Substitutions in a nanobody designed against acylphosphatase

The target is acylphosphatase from an Erysipelotrichaceae bacterium.

Target sequence: MENNIRYLMIAQGRVQRVGFRNYCRLYALKNNITGSVKNLDNDMVQIEAQGTKENLDKFIKAIKLGNMFIRVDDLSFKKIPLKENEKNFITIY

Starting nanobody, numbered sequentially and not by an antibody scheme: QVQLQESGGGLVQPGGSLRLSCAASGSISRIHFLGWYRQPPGKQREWVATIFISGRIYYADSVKGRFAISRDNAKNTVYLQMNDLKPEDTAVYYCNATRNSRESWGQGTQVTVSS

Computed backbone of the complex, before any changes:
Amino acid sequence: MENNIRYLMIAQGRVQRVGFRNYCRLYALKNNITGSVKNLDNDMVQIEAQGTKENLDKFIKAIKLGNMFIRVDDLSFKKIPLKENEKNFITIY
Amino acid sequence: QVQLQESGGGLVQPGGSLRLSCAASGSISRIHFLGWYRQPPGKQREWVATIFISGRIYYADSVKGRFAISRDNAKNTVYLQMNDLKPEDTAVYYCNATRNSRESWGQGTQVTVSS
Repeated sequence: MENNIRYLMIAQGRVQRVGFRNYCRLYALKNNITGSVKNLDNDMVQIEAQGTKENLDKFIKAIKLGNMFIRVDDLSFKKIPLKENEKNFITIY
Repeated sequence: QVQLQESGGGLVQPGGSLRLSCAASGSISRIHFLGWYRQPPGKQREWVATIFISGRIYYADSVKGRFAISRDNAKNTVYLQMNDLKPEDTAVYYCNATRNSRESWGQGTQVTVSS
């Protein structure tokens, strides 16, 4: 019945120092997404997100939308192997 | 848009090794993920390996342990080290660069593994 998918995503734009990582955590919680979010050294943000296809589509739509401070100009993602027993969506520093 | 050119293909015996190179016409330092695909004779193109801008790496099960992808940002080049080659690895190998659904592909390099 349920088929989980895991994506690794790279976000680029105005996504650092604008609350984007917290934004990702909030929408991950809303959509039952587990994973992580991490600022990269090069003004990009890496996101790992795991959930059902339906929930991932909602999550992706939300993070692409952004807000007054967050502007996602480019979001690339690719399916990666599932992670077992992941329960939370965390920020990695 | 970045242009990609593969090299390093050729004819090799089973158990042999080859190193493929993919030279980019511009900087690869901001490309989200770079990868290798291959198209065996008479089959659809299949994924081989991906290296993400963060350094995370993933391989197809069929090549895991035998192939190693790497990148050199200073040289704008992506590599595929292929060891313990088998006849089923025979294919045209393509380099790919992806940034938000925008893909760039090389023209391919032939790898033939035969006795």

Every structure and outcome here comes from computation, not from laboratory measurement.

Trial 1. What does serine in place of the binder's Ile53, in CDR2, do?

Result: Predicted affinity falls sharply. Ile53 rests against the target's Ile10 and Met44, and serine is probably too small and polar for this hydrophobic patch. The variant cannot be placed reliably on the target, and the starting nanobody remains the working design.

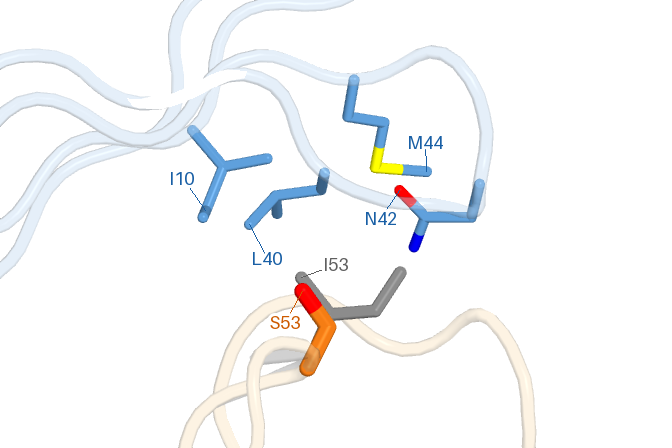
Serine (orange) in place of Ile53 (gray), with target Ile10 and Met44 (blue). Each close-up shows one of several predicted models, with close polar atoms joined by dashes; the text counts only contacts that most of the models share.

Trial 2. What about lysine in place of Tyr58, also in CDR2?

Result: The substitution is predicted to be deleterious and is dropped. Tyr58 lies against the target's Ile80 and Pro81, nonpolar loop residues that may suit a ring better than a flexible, charged chain. The lysine's own contacts are uncertain.

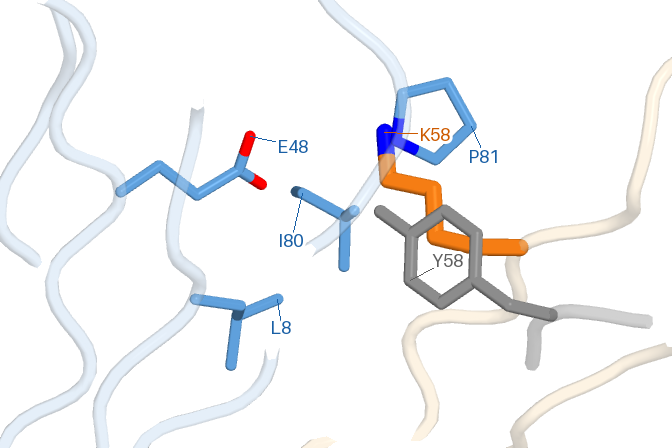
Lysine in place of Tyr58, with target Ile80 and Pro81.

Trial 3. What happens with isoleucine in place of Thr50 and leucine in place of Phe52 in CDR2, plus lysine for Arg99 and leucine for Asn100 in CDR3?

Result: This variant is less likely to bind, by the model, and is set aside. Thr50 and Phe52 both meet target Lys78, with Phe52 also reaching Leu8 and Ile80. Arg99 grazes target Ser76, and Asn100 touches Asp74. With no dependable structure for the variant, the loss cannot be traced to one substitution.

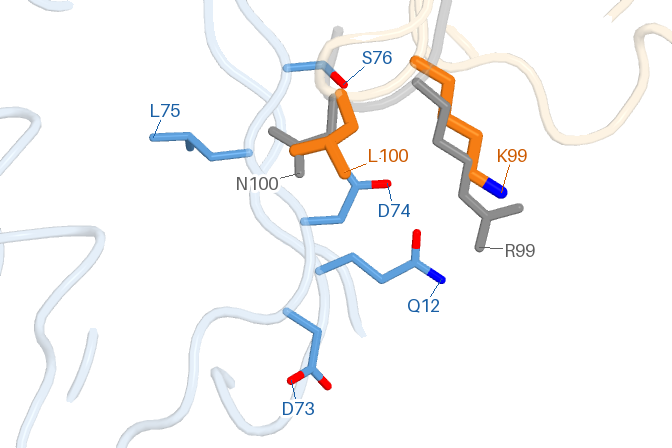
Leucine in place of Asn100 and lysine in place of Arg99, with target Asp74 and Ser76.

Trial 4. How does the binder fare with tryptophan in place of Thr50, methionine for Phe52, leucine for Ile53 and arginine for Asn100?

Result: The set is expected to reduce affinity greatly and is discarded. It reshapes the CDR2 surface facing the target's Leu8, Ile10, Met44, Lys78 and Ile80, and alters the CDR3 contact with Asp74. Disrupted packing is plausible, but the new arrangement is too uncertain to show it.

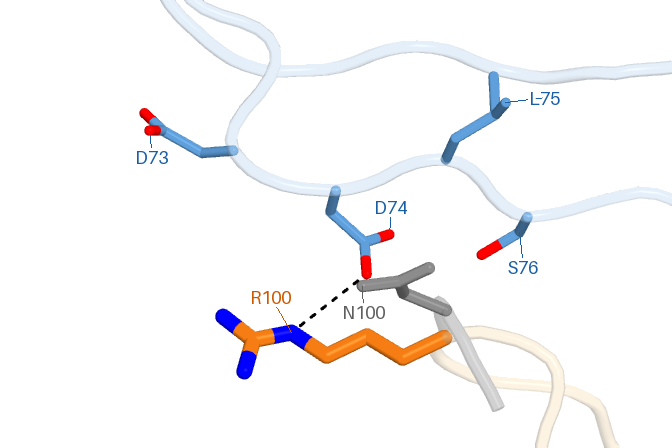
Arginine in place of Asn100, with target Asp73 and Asp74.

Trial 5. What follows from glutamine in place of His32 in CDR1, threonine for both Ser54 in CDR2 and Arg99, and tyrosine for Asn100?

Result: Predicted affinity drops steeply, so the working design stands. His32 sits against the target's Ile10 and Met44 and hydrogen bonds to Gln12 and Ser76, while the binder's Ser54 bonds to target Gln46. Disturbing both sites may be costly, although the variant has no trustworthy placement and the CDR3 changes could contribute.

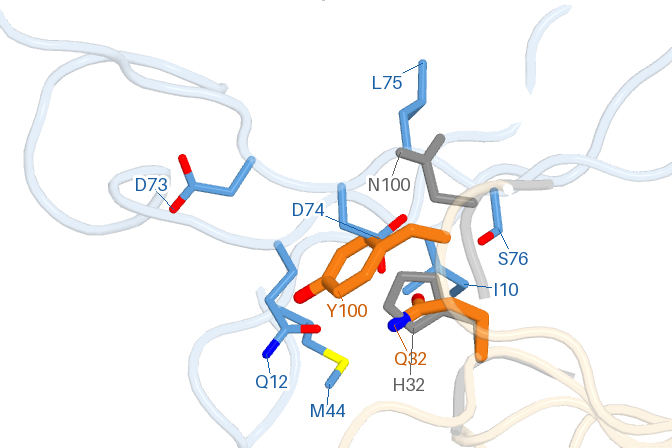
Tyrosine in place of Asn100 and glutamine in place of His32, laid onto the earlier design's pose, with target Gln12, Asp74 and Ser76.

Trial 6. What about phenylalanine in place of Arg30 in CDR1, with asparagine for His32, tyrosine for Arg99 and glutamate for Asn100?

Result: The combination is predicted to be deleterious and is not kept. Phe30 still touches target Met44 but cannot form arginine's salt bridge to Asp43. Asn32 holds on to target Ile10 and Ser76 while losing Gln12 and Met44, and the two new CDR3 residues make little contact. These losses seem to outweigh a new hydrogen bond from binder Asn96 to target Lys78.

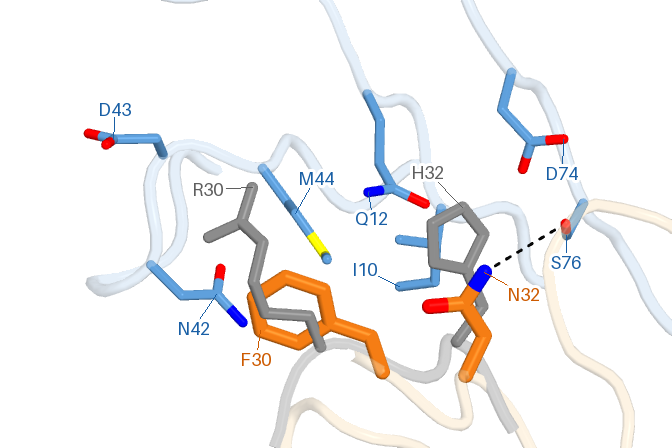
Asparagine in place of His32 and phenylalanine in place of Arg30, with target Gln12, Asp43 and Met44.

Trial 7. What is the effect of asparagine in place of Ile53?

Result: By the model, the nanobody is far less likely to bind, and isoleucine stays. No clear binding arrangement emerges. Asparagine is closer to isoleucine in size than serine is, which suggests that the target's Ile10 and Met44 need a nonpolar partner and not merely bulk.

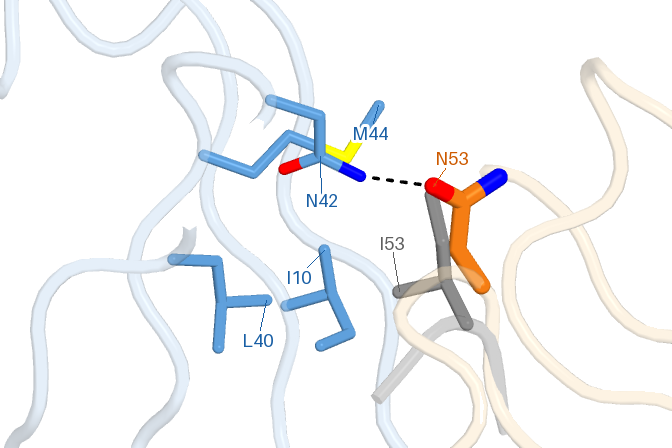
Asparagine in place of Ile53, with target Ile10 and Met44.

Trial 8. What comes of threonine in place of Ser29 in CDR1, with phenylalanine for Arg30, asparagine for Ser54 and aspartate for Asn100?

Result: A large fall in affinity is predicted, and the set is dropped. Ser29 only brushes target Asn42, but the other substitutions remove the charge paired with target Asp43, alter the partner of Gln46 and put an acid where it could repel Asp74. Any might matter, and the variant's contacts are unresolved.

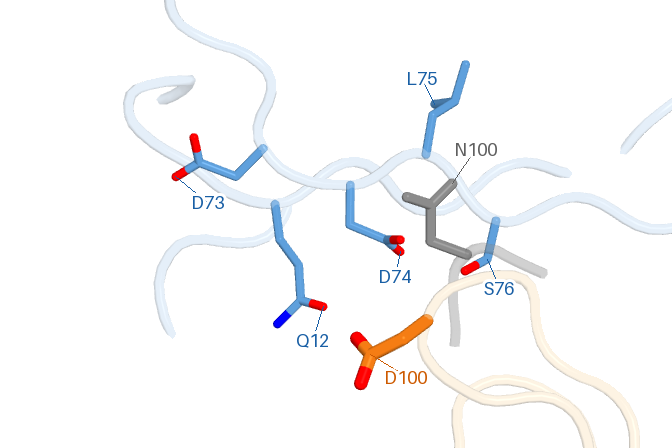
Aspartate in place of Asn100, with target Asp73 and Asp74.

Trial 9. How does tryptophan in place of Ser54 fare?

Result: It is predicted to be strongly deleterious and is rejected. Serine fits against the target's Leu40 and hydrogen bonds to Gln46. A bulky indole probably cannot do the same, though there is no reliable structure to confirm this.

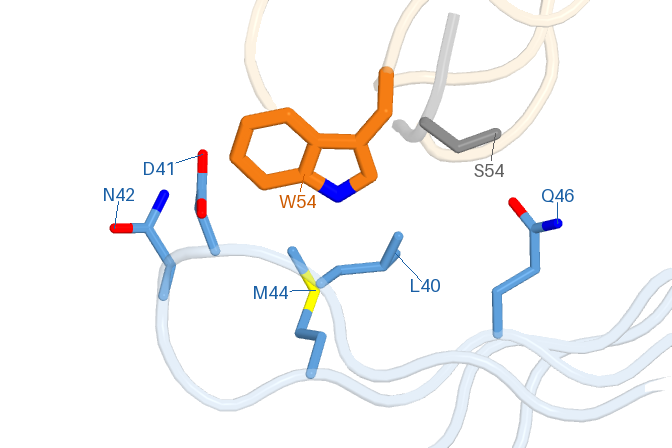
Tryptophan in place of Ser54, with target Leu40 and Gln46.

Trial 10. And threonine in place of Ser54, on its own?

Result: Predicted affinity falls, so serine stays. Threonine still touches target Leu40 but loses the bond to Gln46 despite having a hydroxyl. Elsewhere, binder Arg30 and Ile53 lose target Asp43 and Ile10 respectively, while new contacts form with target Leu8 and Lys78. The added methyl group may shift how the binder sits.

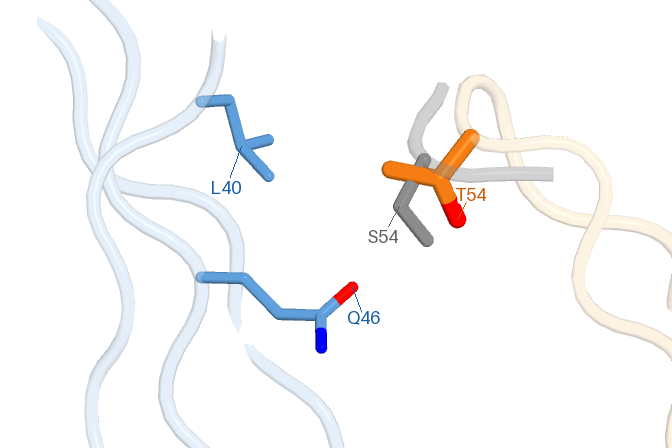
Threonine in place of Ser54, with target Leu40 and Gln46.

Trial 11. What does lysine in place of His32 do?

Result: It is expected to enhance affinity greatly and enters the working design. Lysine keeps the contacts with the target's Ile10, Met44 and Gln12, and trades the hydrogen bond to Ser76 for a salt bridge to Asp74. Binder Ser101 now bonds to Ser76 instead. The gain plausibly comes from a chain that covers nonpolar surface while carrying a positive charge to the acid.

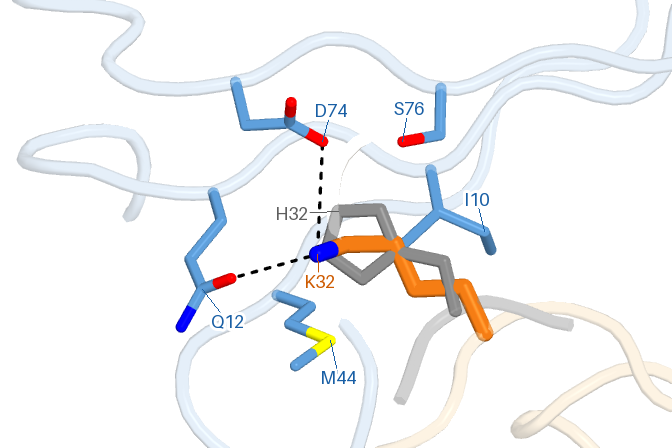
Lysine in place of His32, with target Ile10, Gln12, Asp74 and Ser76.

Trial 12. What about tyrosine in place of Ser101, in CDR3?

Result: The variant is less likely to bind, by the model, and is set aside. Ser101 hydrogen bonds to target Ser76 through both backbone and side chain. Tyrosine instead leans on target Leu75 and bonds to its backbone, apparently a poor exchange.

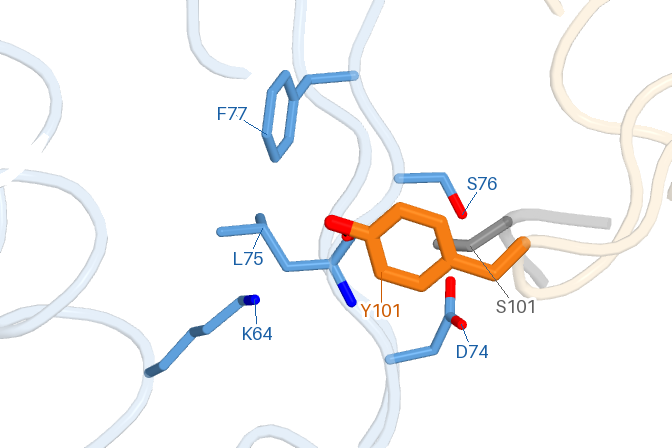
Tyrosine in place of Ser101, with target Leu75 and Ser76.

Trial 13. What happens with isoleucine in place of Phe33, in CDR1?

Result: Predicted affinity rises, and Ile33 is carried forward with Lys32. Isoleucine still lies along the target strand from Ser76 to Lys78 but no longer reaches Ile10. Binder Lys32 gains contact with target Ser76, while the binder's Tyr37 and Thr50 lose target Lys78 and its Tyr58 loses a bond to Glu48. A smaller hydrophobic residue may fit the strand better, but the contacts alone do not explain the gain.

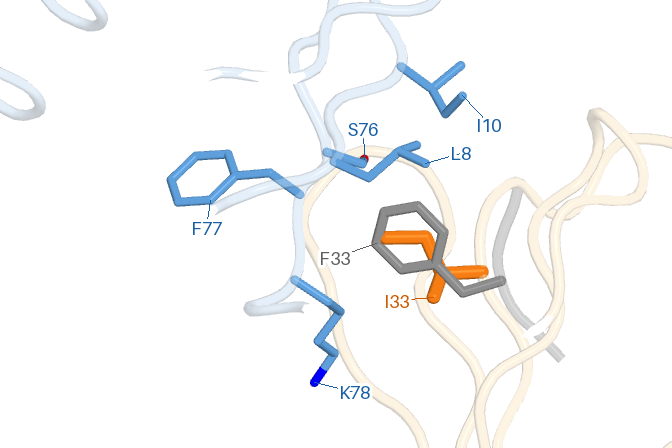
Isoleucine in place of Phe33, with target Ser76, Phe77 and Lys78.

Trial 14. What is the effect of serine in place of Arg30?

Result: The substitution is predicted to be neutral, and the working design is unchanged. Arginine forms a salt bridge with target Asp43 and bonds to the backbone of Asn42, whereas serine makes no lasting contact. Those interactions appear dispensable here, perhaps because water can replace them.

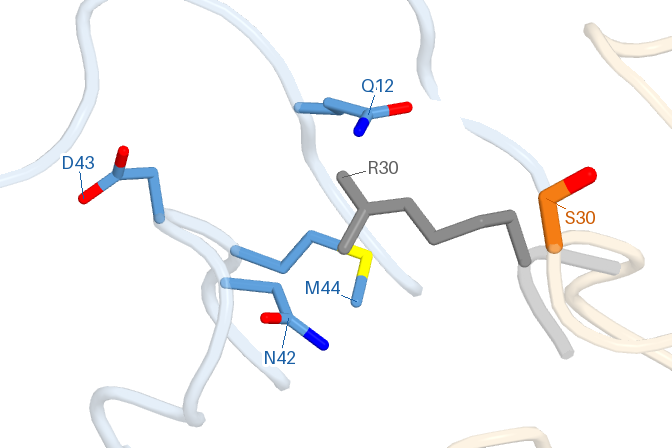
Serine in place of Arg30, with target Asn42 and Asp43.

Trial 15. How does threonine in place of Arg56, in CDR2, fare?

Result: Predicted affinity holds about level, and arginine stays. Threonine keeps the contact with target Leu8 but gives up the salt bridge to Glu48. Binder Tyr58 gains a hydrogen bond to that glutamate, which may compensate.

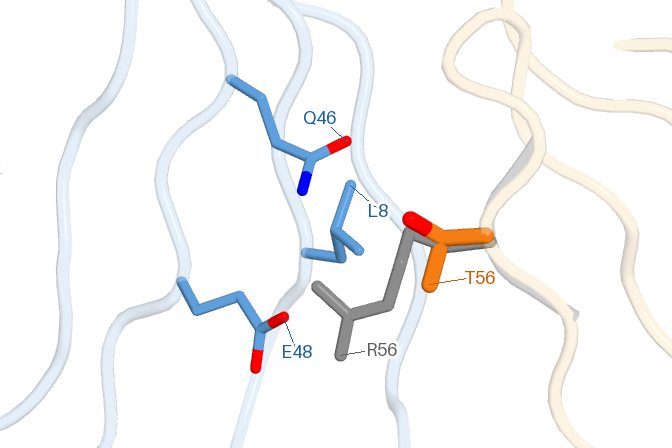
Threonine in place of Arg56, with target Leu8 and Glu48.

Trial 16. What follows from serine in place of Arg30, histidine for Lys32, alanine for Phe52 and leucine for Ser101?

Result: Together they are predicted to be beneficial, and all four enter the working design. Ser30 and Leu101 make no persistent contact with the target. The restored His32 gives up the salt bridge to target Asp74 and bonds to Gln12 and Ser76. Ala52 keeps target Leu8 but loses Lys78 and Ile80, while binder Ile33 now reaches Leu8 and binder Tyr58 bonds to Glu48. Removing the ring at 52 might let its neighbours settle differently, but no substitution can be credited alone, and with so many contacts lost the gain is not readily explained.

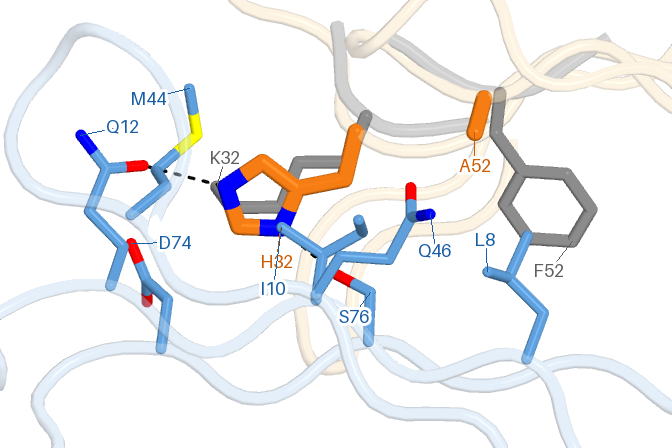
Histidine in place of Lys32 and alanine in place of Phe52, with target Leu8, Gln12, Asp74 and Ser76.

Trial 17. What does lysine in place of Arg56 do?

Result: Affinity is expected to stay much the same, and the substitution is not adopted. Both side chains are long and positively charged, and each forms the salt bridge with target Glu48.

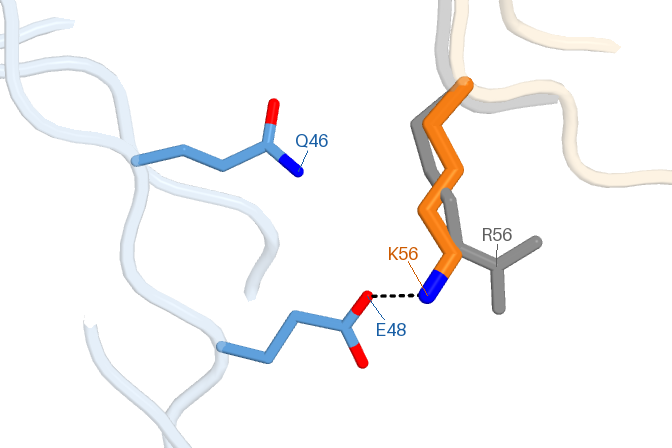
Lysine in place of Arg56, with target Gln46 and Glu48.

Trial 18. What about tyrosine in place of Ser54?

Result: It is expected to reduce affinity and is dropped. Tyrosine spreads over the target's Leu40, Asp41 and Met44 and hydrogen bonds to Asn42, but loses Gln46. As with threonine, this suggests that serine's fit and its bond to Gln46 are worth more than added contacts nearby.

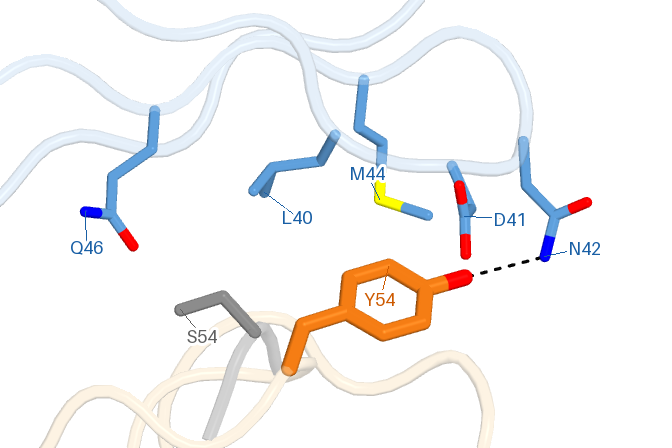
Tyrosine in place of Ser54, with target Leu40, Asn42, Met44 and Gln46.

The best design overall comes from trial 16 and is, by the model, far more likely to bind than the starting nanobody. It carries serine in place of Arg30, isoleucine in place of Phe33, alanine in place of Phe52 and leucine in place of Ser101, with histidine back at position 32.

Final sequence: QVQLQESGGGLVQPGGSLRLSCAASGSISSIHILGWYRQPPGKQREWVATIAISGRIYYADSVKGRFAISRDNAKNTVYLQMNDLKPEDTAVYYCNATRNLRESWGQGTQVTVSS

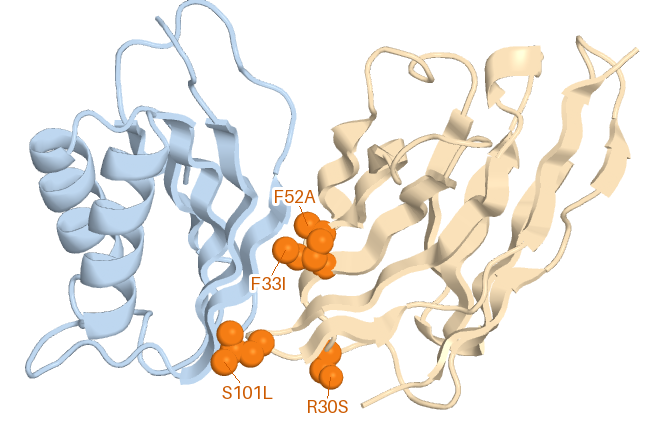
The final complex, with the target pale blue, the binder pale orange and the side chains that differ from the start as orange spheres.

What does this target want from a binder? The predictions favor nonpolar cover for the target's strand residues Leu8, Ile10 and Met44, bordered by well-placed polar groups. In CDR2, that means a hydrophobic Ile53 against Ile10 and Met44, a small Ser54 bonding to target Gln46, and an aromatic Tyr58 against target Leu8, Glu48 and Ile80. In CDR1, isoleucine is favored over phenylalanine at 33. Position 32 suits a side chain that both touches target Ile10 and bonds to Gln12: lysine is strongly favored as a single substitution, although the best design has histidine there, alongside a small Ala52.

In the final model, CDR3 supplies partners for the target's charges, with Arg99 and Asn100 meeting Asp74, and Thr98 and Glu103 meeting Lys78, though none of these positions is tested alone. The salt bridges from binder positions 30 and 56 can each be lost at little predicted cost. The predictions argue against polar residues such as serine or asparagine at 53, larger residues at 54, lysine at 58 and tyrosine at 101.